Designing a minibinder against a C2H2-type domain-containing protein from Sulfolobales

The target, a C2H2-type domain-containing protein, has this sequence: MKPVDIKSLVNYVSLKILGGGDYLLNALEEYLVKGEGPAIVAHKYNISKHQLRGYAQRIIEKSGSEIRAKKVIPILQYLAEGIEPIVERNDNGVYTCKLCNTVVAREDTEEHVRKYHKDQLSLAIKKMMERLEEYKAKREKALVVTAS

The starting minibinder, 93 residues long, has this sequence: GLTPEEAEQAERTDRELDPLLDQIFGQFRAFRETEDLEEKRRIVAESEDLVRQFAAVAEANNVPAKEALIYEWEELDEQKAEIAELAAAQAAQ

This is the structural model for those sequences.
């Protein structure tokens, strides 16, 4: 069992959100933390069940286990507050980069961000890591049982 | 909402796709559990074949395969990069 690599999770989540996946952590909370059926959750967020399962698999891998993923998802939600997508998904499922004014295929949105918007990605990662330090400071005095 | 016929077709499609996805996740685990470079190459090739099978079934049934398989293609790219690094390291010894 591997320890949680929080920086890897922050990098992953930052990229997914900027690339139009601002629903990601809420969908994972409903599926993995609240135990809602994957078809119901996928329908709510207008993605396929199989896409949702893939997201879940990646978060479980980076967290080291499903149990750890369930604990990490609420933390990531806190860290990601205020991070907004650069690529937006409209009501018809079309993704458009707000900075380039270019339509981008869903499967390419993250490569587009990584390639053309590195500064925004670095800023999002920095903001999430700063919030992580804030989170740790808030828990410092109450942390008798941080692993439970 | 879906007609009864459309709902039945969706369930039939899921019965074909779900086992393929389970196999793909199993192959990804097997890749991580072996340290043998030749075995890693074999697993990646088998994994890619399974992902392509999933995509073909999905597209034949109007499921958007590219969006469904974002994670799997990311993982395959990472595994191929890992293989390339391991091969280079062995060649340098």

The target site is mostly helical. It mixes basic residues (Lys49, Arg53, Arg58, Arg106) and acidic ones (Glu61, Glu107, Glu110) with others such as His50, Gly54 and Gln57. The binder faces it mainly with helix 1, helix 3 and the loop before helix 3.

All structures and binding outcomes here are computed, not measured. Each trial makes one replacement in the reference, meaning the best binder so far, and is judged against it.

If we swap in Ala68Val, does the binder hold onto the target any differently? Not really; the predicted hold is about the same. In the binder's loop, alanine only grazes target Ser48, His50 and Gln51, while valine rests against His50. Binder Glu67 gains a backbone hydrogen bond to target Gln51, but binder Lys66 and Ile70 let go of target Glu107. These changes may cancel, and Ala68 stays.

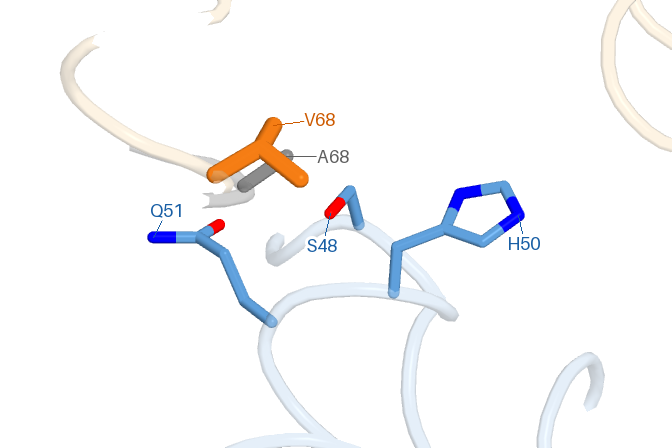
Ala68Val is shown with the old side chain in gray, the new one in orange, and target Ser48, His50 and Gln51 in blue. Dashes in these pictures mark polar contacts in a single prediction; the text follows the consensus of the predictions, so the two can differ.

Suppose Phe25Asn were present. Would the design become a poorer binder? Yes, a far poorer one, by prediction. The helix 1 phenylalanine lies against target Arg53 and Gln57, and the variant has no reliable bound pose. Small, polar asparagine probably cannot cover those long side chains as the ring does.

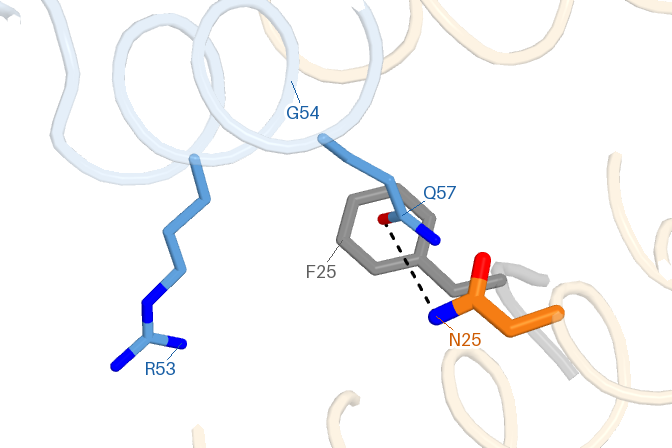
Phe25Asn is shown with target Arg53, Gly54 and Gln57.

Is the Gln79Lys variant a stronger binder? Yes, it is predicted to be stronger. The helix 3 glutamine has no lasting target contact, whereas lysine forms a salt bridge with target Glu61, a likely source of the gain. The pose also shifts: binder Phe28 reaches Glu61, for example, while binder Asp14 loses its bridge to target Lys49. This variant becomes the reference.

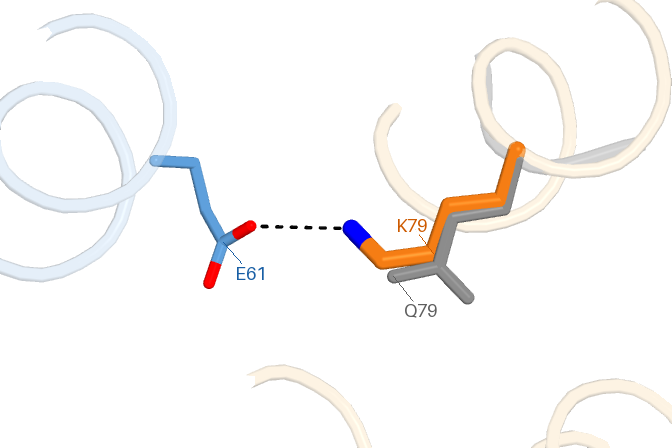
Gln79Lys is shown with target Glu61, the old binder overlaid on the new pose.

If we swap in Glu67Asp, does the hold change? Yes, the modelled hold improves. The loop glutamate's backbone hydrogen bond to target Arg106 gives way to one from binder Lys66. Binder Asp14 regains target Lys49, and binder Ile70 meets target His50. Since the shorter aspartate sits near the like charge of target Glu107, the benefit may come from these surrounding adjustments. Asp67 is carried forward.

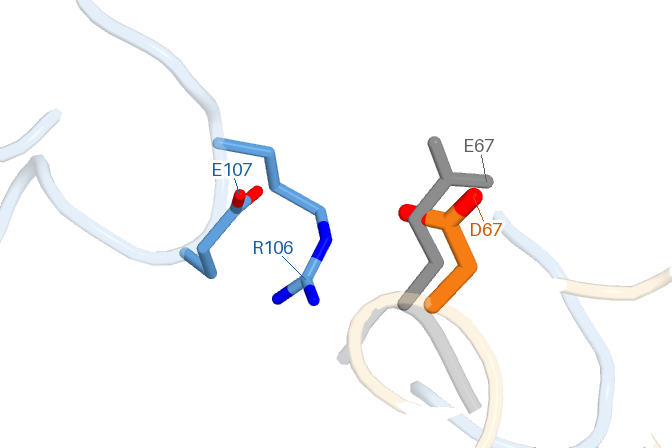
Glu67Asp is shown with target Arg106 and Glu107.

Suppose Tyr71Lys were present. Would binding suffer? Yes, predicted binding is far poorer. The loop tyrosine nestles among target Tyr12, Gly54, Tyr55, Arg58 and Glu110, hydrogen bonding to the last. Lysine yields no trustworthy pose, presumably because a flexible, charged chain cannot reproduce that combination of packing and hydrogen bonding.

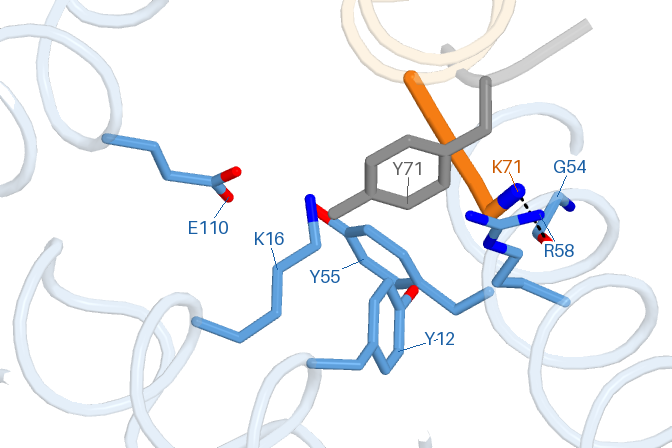
Tyr71Lys is shown with target Tyr12, Lys16, Gly54, Tyr55, Arg58 and Glu110.

Is the Leu69Asp variant a stronger binder? No, it is computed to be far weaker, with no dependable pose. This loop leucine only brushes target Arg106, so target contacts do not explain the loss. It may instead support the loop's shape in a way that aspartate cannot.

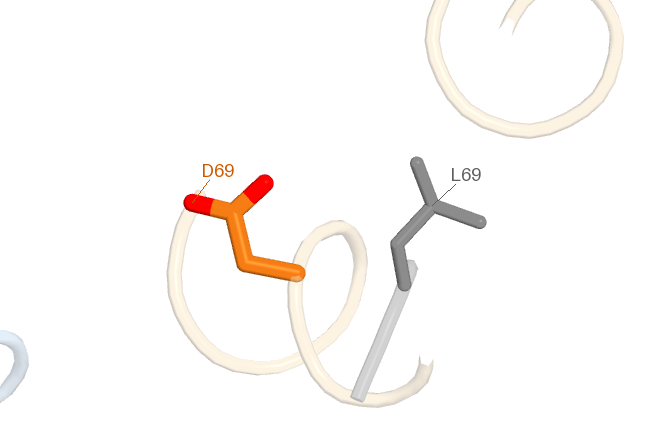
Leu69Asp is shown with no target residue near enough to draw.

If we swap in Phe54Leu, does the binder hold on any differently? Yes, it is predicted to lose much of its hold. In the reference, this helix 2 ring scarcely reaches target His50, yet leucine leaves the binder's placement uncertain. Perhaps the larger side chain braces the binder's own fold.

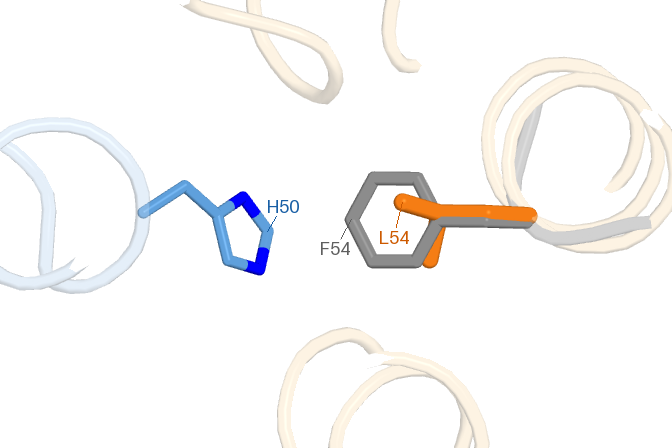
Phe54Leu is shown with target His50, the variant overlaid on the earlier pose.

Suppose Glu75Ile were present. Would the design become a poorer binder? No, a better one, as modelled. The helix 3 glutamate forms a salt bridge with target Arg58 but lies close to the negative target Glu61. Isoleucine gives up the bridge and fits against target Gln57 and Glu61, so trading repulsion for packing seems worth the cost. Binder Phe28 also moves from Glu61 to Gln57, and binder Tyr71 gains a hydrogen bond to target Tyr12. Ile75 joins the reference.

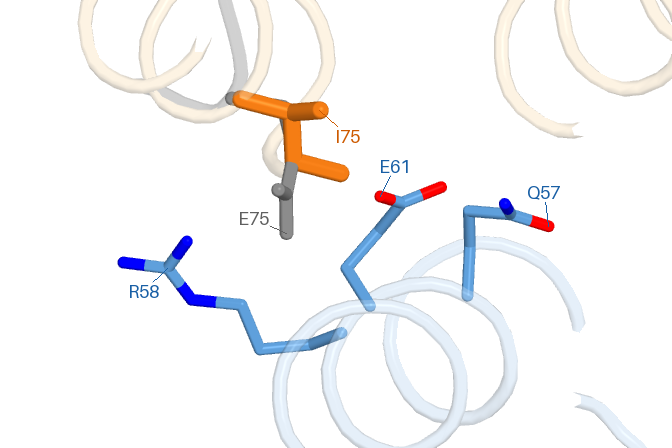
Glu75Ile is shown with target Gln57, Arg58 and Glu61.

Is the Glu78Lys variant a stronger binder? No, it is expected to be weaker. The helix 3 glutamate forms a salt bridge with target Arg58, whereas lysine puts a positive charge beside target Arg58 and Lys62. Attraction probably turns into repulsion, and Glu78 stays.

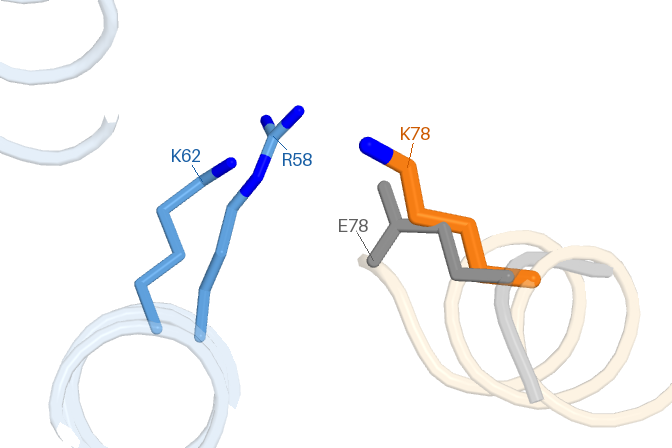
Glu78Lys is shown with target Arg58 and Lys62.

If we swap in Glu74Phe, does the hold change? Yes, the predicted hold falls sharply. This helix 3 glutamate makes only glancing contact with target Arg58, and phenylalanine gives no credible pose. The contacts do not account for so large an effect.

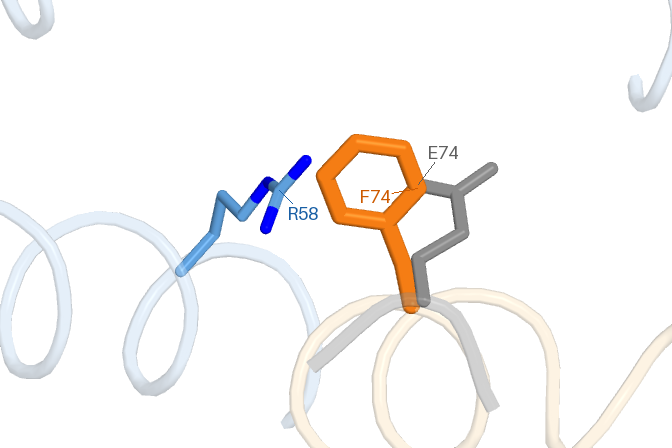
Glu74Phe is shown with target Arg58, the variant overlaid on the earlier pose.

Suppose Asp22Asn were present. Would binding suffer? No, it is computed to be about as good as before. On helix 1, a salt bridge to target Arg53 becomes a hydrogen bond to the same residue, suggesting that a neutral polar partner suffices. The reference keeps Asp22.

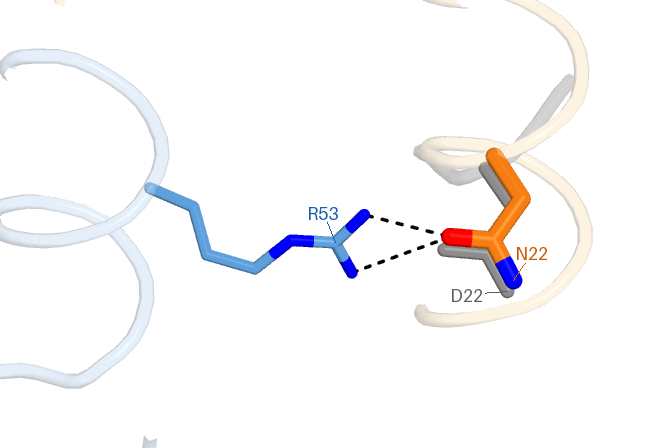
Asp22Asn is shown with target Arg53.

Is the Ile70Leu variant a stronger binder? No, it is predicted to be weaker. The loop isoleucine fits against target His50, Gln51, Gly54 and Tyr55, while leucine keeps only Gln51 and Tyr55. Binder Tyr71 also loses its hydrogen bond to target Tyr12. Other binder residues pick up contacts with His50 and Gln51, but apparently not enough to make up for the altered branching.

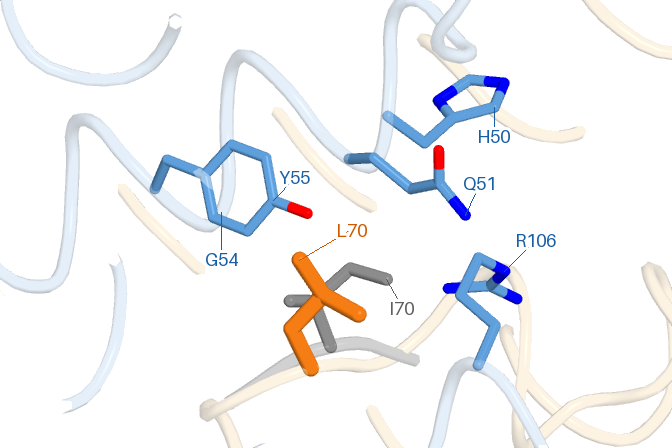
Ile70Leu is shown with target His50, Gln51, Gly54, Tyr55 and Arg106.

If we swap in Glu74Tyr, does the binder hold on any differently? Yes, its modelled hold is far weaker. Glutamate merely skims target Arg58, yet tyrosine, like phenylalanine, leaves no convincing pose. This helix 3 position may lack room for a ring, or may need its negative charge.

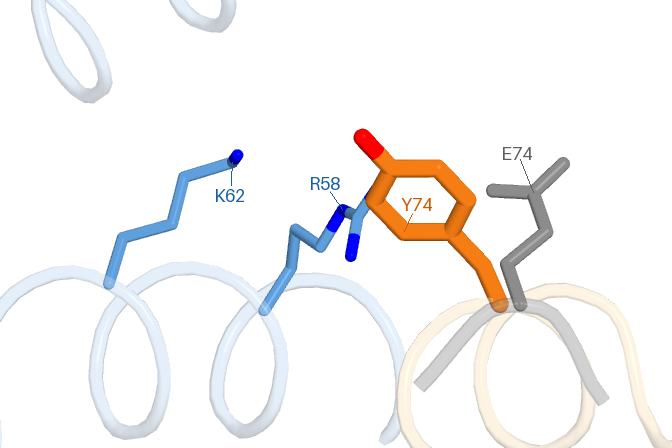
Glu74Tyr is shown with target Arg58 and Lys62, the variant overlaid on the earlier pose.

Suppose Tyr71Phe were present. Would the design become a poorer binder? Yes, a far poorer one in the prediction, with no reliable pose. This loop replacement keeps the ring and removes only the hydroxyl, which suggests that tyrosine's hydrogen bonds to target Tyr12 and Glu110 are central to the interface.

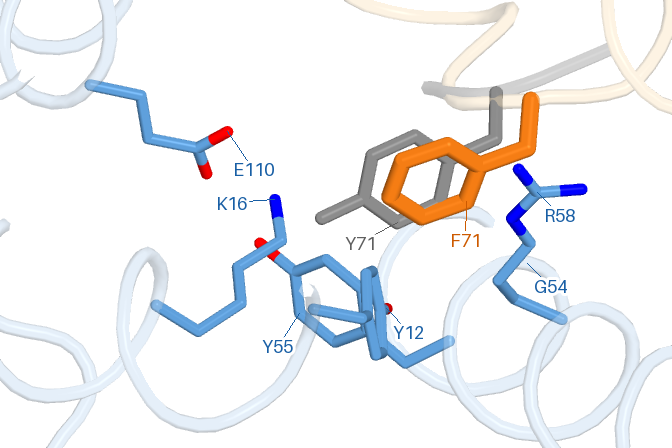
Tyr71Phe is shown with target Tyr12, Lys16, Gly54, Tyr55, Arg58 and Glu110.

Is the Leu17Asp variant a stronger binder? No, it is expected to bind about as well. The helix 1 leucine leans on target His50, while aspartate finds no stable partner, and binder Asp14 and Asp18 lose their bridges to target Lys49. New packing of binder Leu2, Ala10 and Thr13 against target His43, Ile40 and Ala39, respectively, may compensate. Leu17 stays.

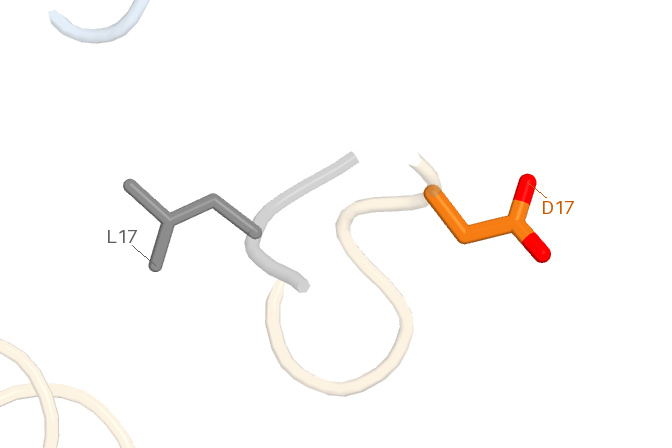
Leu17Asp is shown with the old binder overlaid on the new pose and no target residue near enough to draw.

If we swap in Phe28Arg, does the hold change? Yes, much of the predicted hold is lost. The helix 1 ring rests on target Gln57, and the arginine variant cannot be placed with confidence. Lost packing and added positive charge near an arginine-rich target helix are both plausible causes.

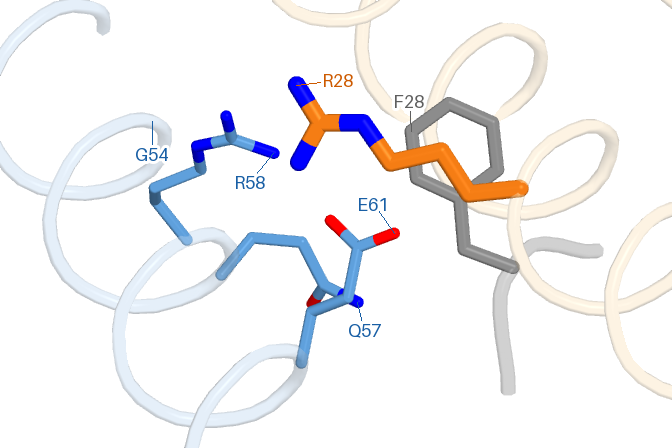
Phe28Arg is shown with target Gly54, Gln57, Arg58 and Glu61.

Suppose Arg29Ile were present. Would binding suffer? Yes, computed binding is far poorer. Neither side chain at this helix 1 position keeps a consistent target contact. Nearby binder Arg32 stops packing against target Glu61, but that hardly explains the size of the drop.

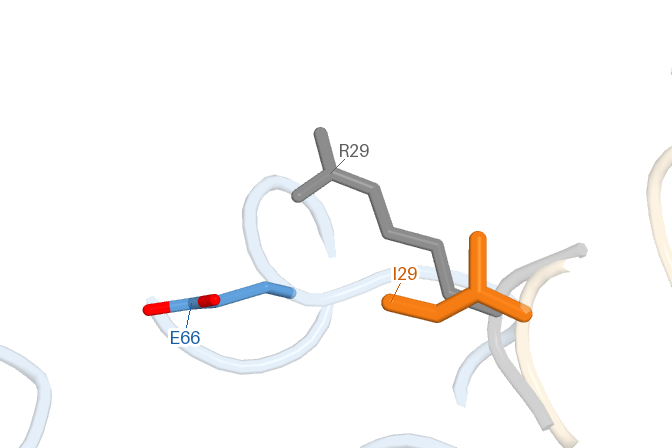
Arg29Ile is shown with target Glu66.

The best design overall is Glu67Asp/Glu75Ile/Gln79Lys, predicted to bind far better than the start and modelled with a confident interface. Its sequence is: GLTPEEAEQAERTDRELDPLLDQIFGQFRAFRETEDLEEKRRIVAESEDLVRQFAAVAEANNVPAKDALIYEWEILDEKKAEIAELAAAQAAQ

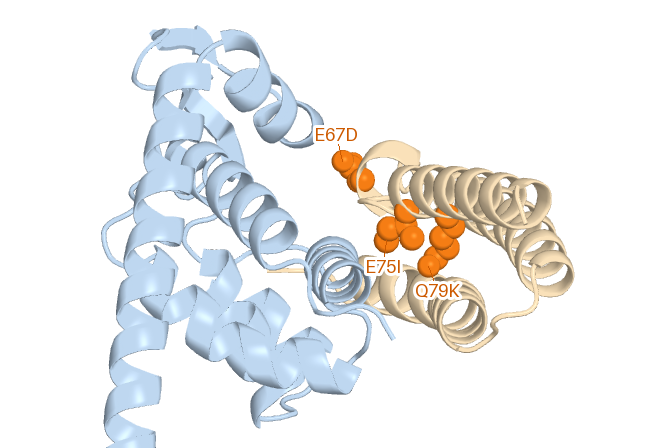
The final complex is shown with the target in pale blue, the binder in pale orange, and the Glu67Asp/Glu75Ile/Gln79Lys side chains as orange spheres.

Against this target, the predictions favor a binder anchored by its loop. Tyr71 supplies a ring and hydrogen bonds to target Tyr12 and Glu110, Ile70 fits against target His50, Gln51, Gly54 and Tyr55, and Asp67 bridges to target Arg106 in the final model. On helix 1, they favor phenylalanines at 25 and 28 along the target's Arg53 and Gln57 surface, while position 17 tolerates aspartate and position 22 asparagine. On helix 3, they favor matching the local charge: Glu78 for target Arg58, with Lys79 and nonpolar Ile75 beside target Glu61.

The predictions argue against removing the binder's Tyr71 hydroxyl, changing the branching at 70, reversing the charge at 78, placing an aromatic ring at 74, or trading the rings at 25 and 28 for polar or charged side chains. They also favor keeping binder Arg29, Phe54 and Leu69, even though these have little or no contact with the target.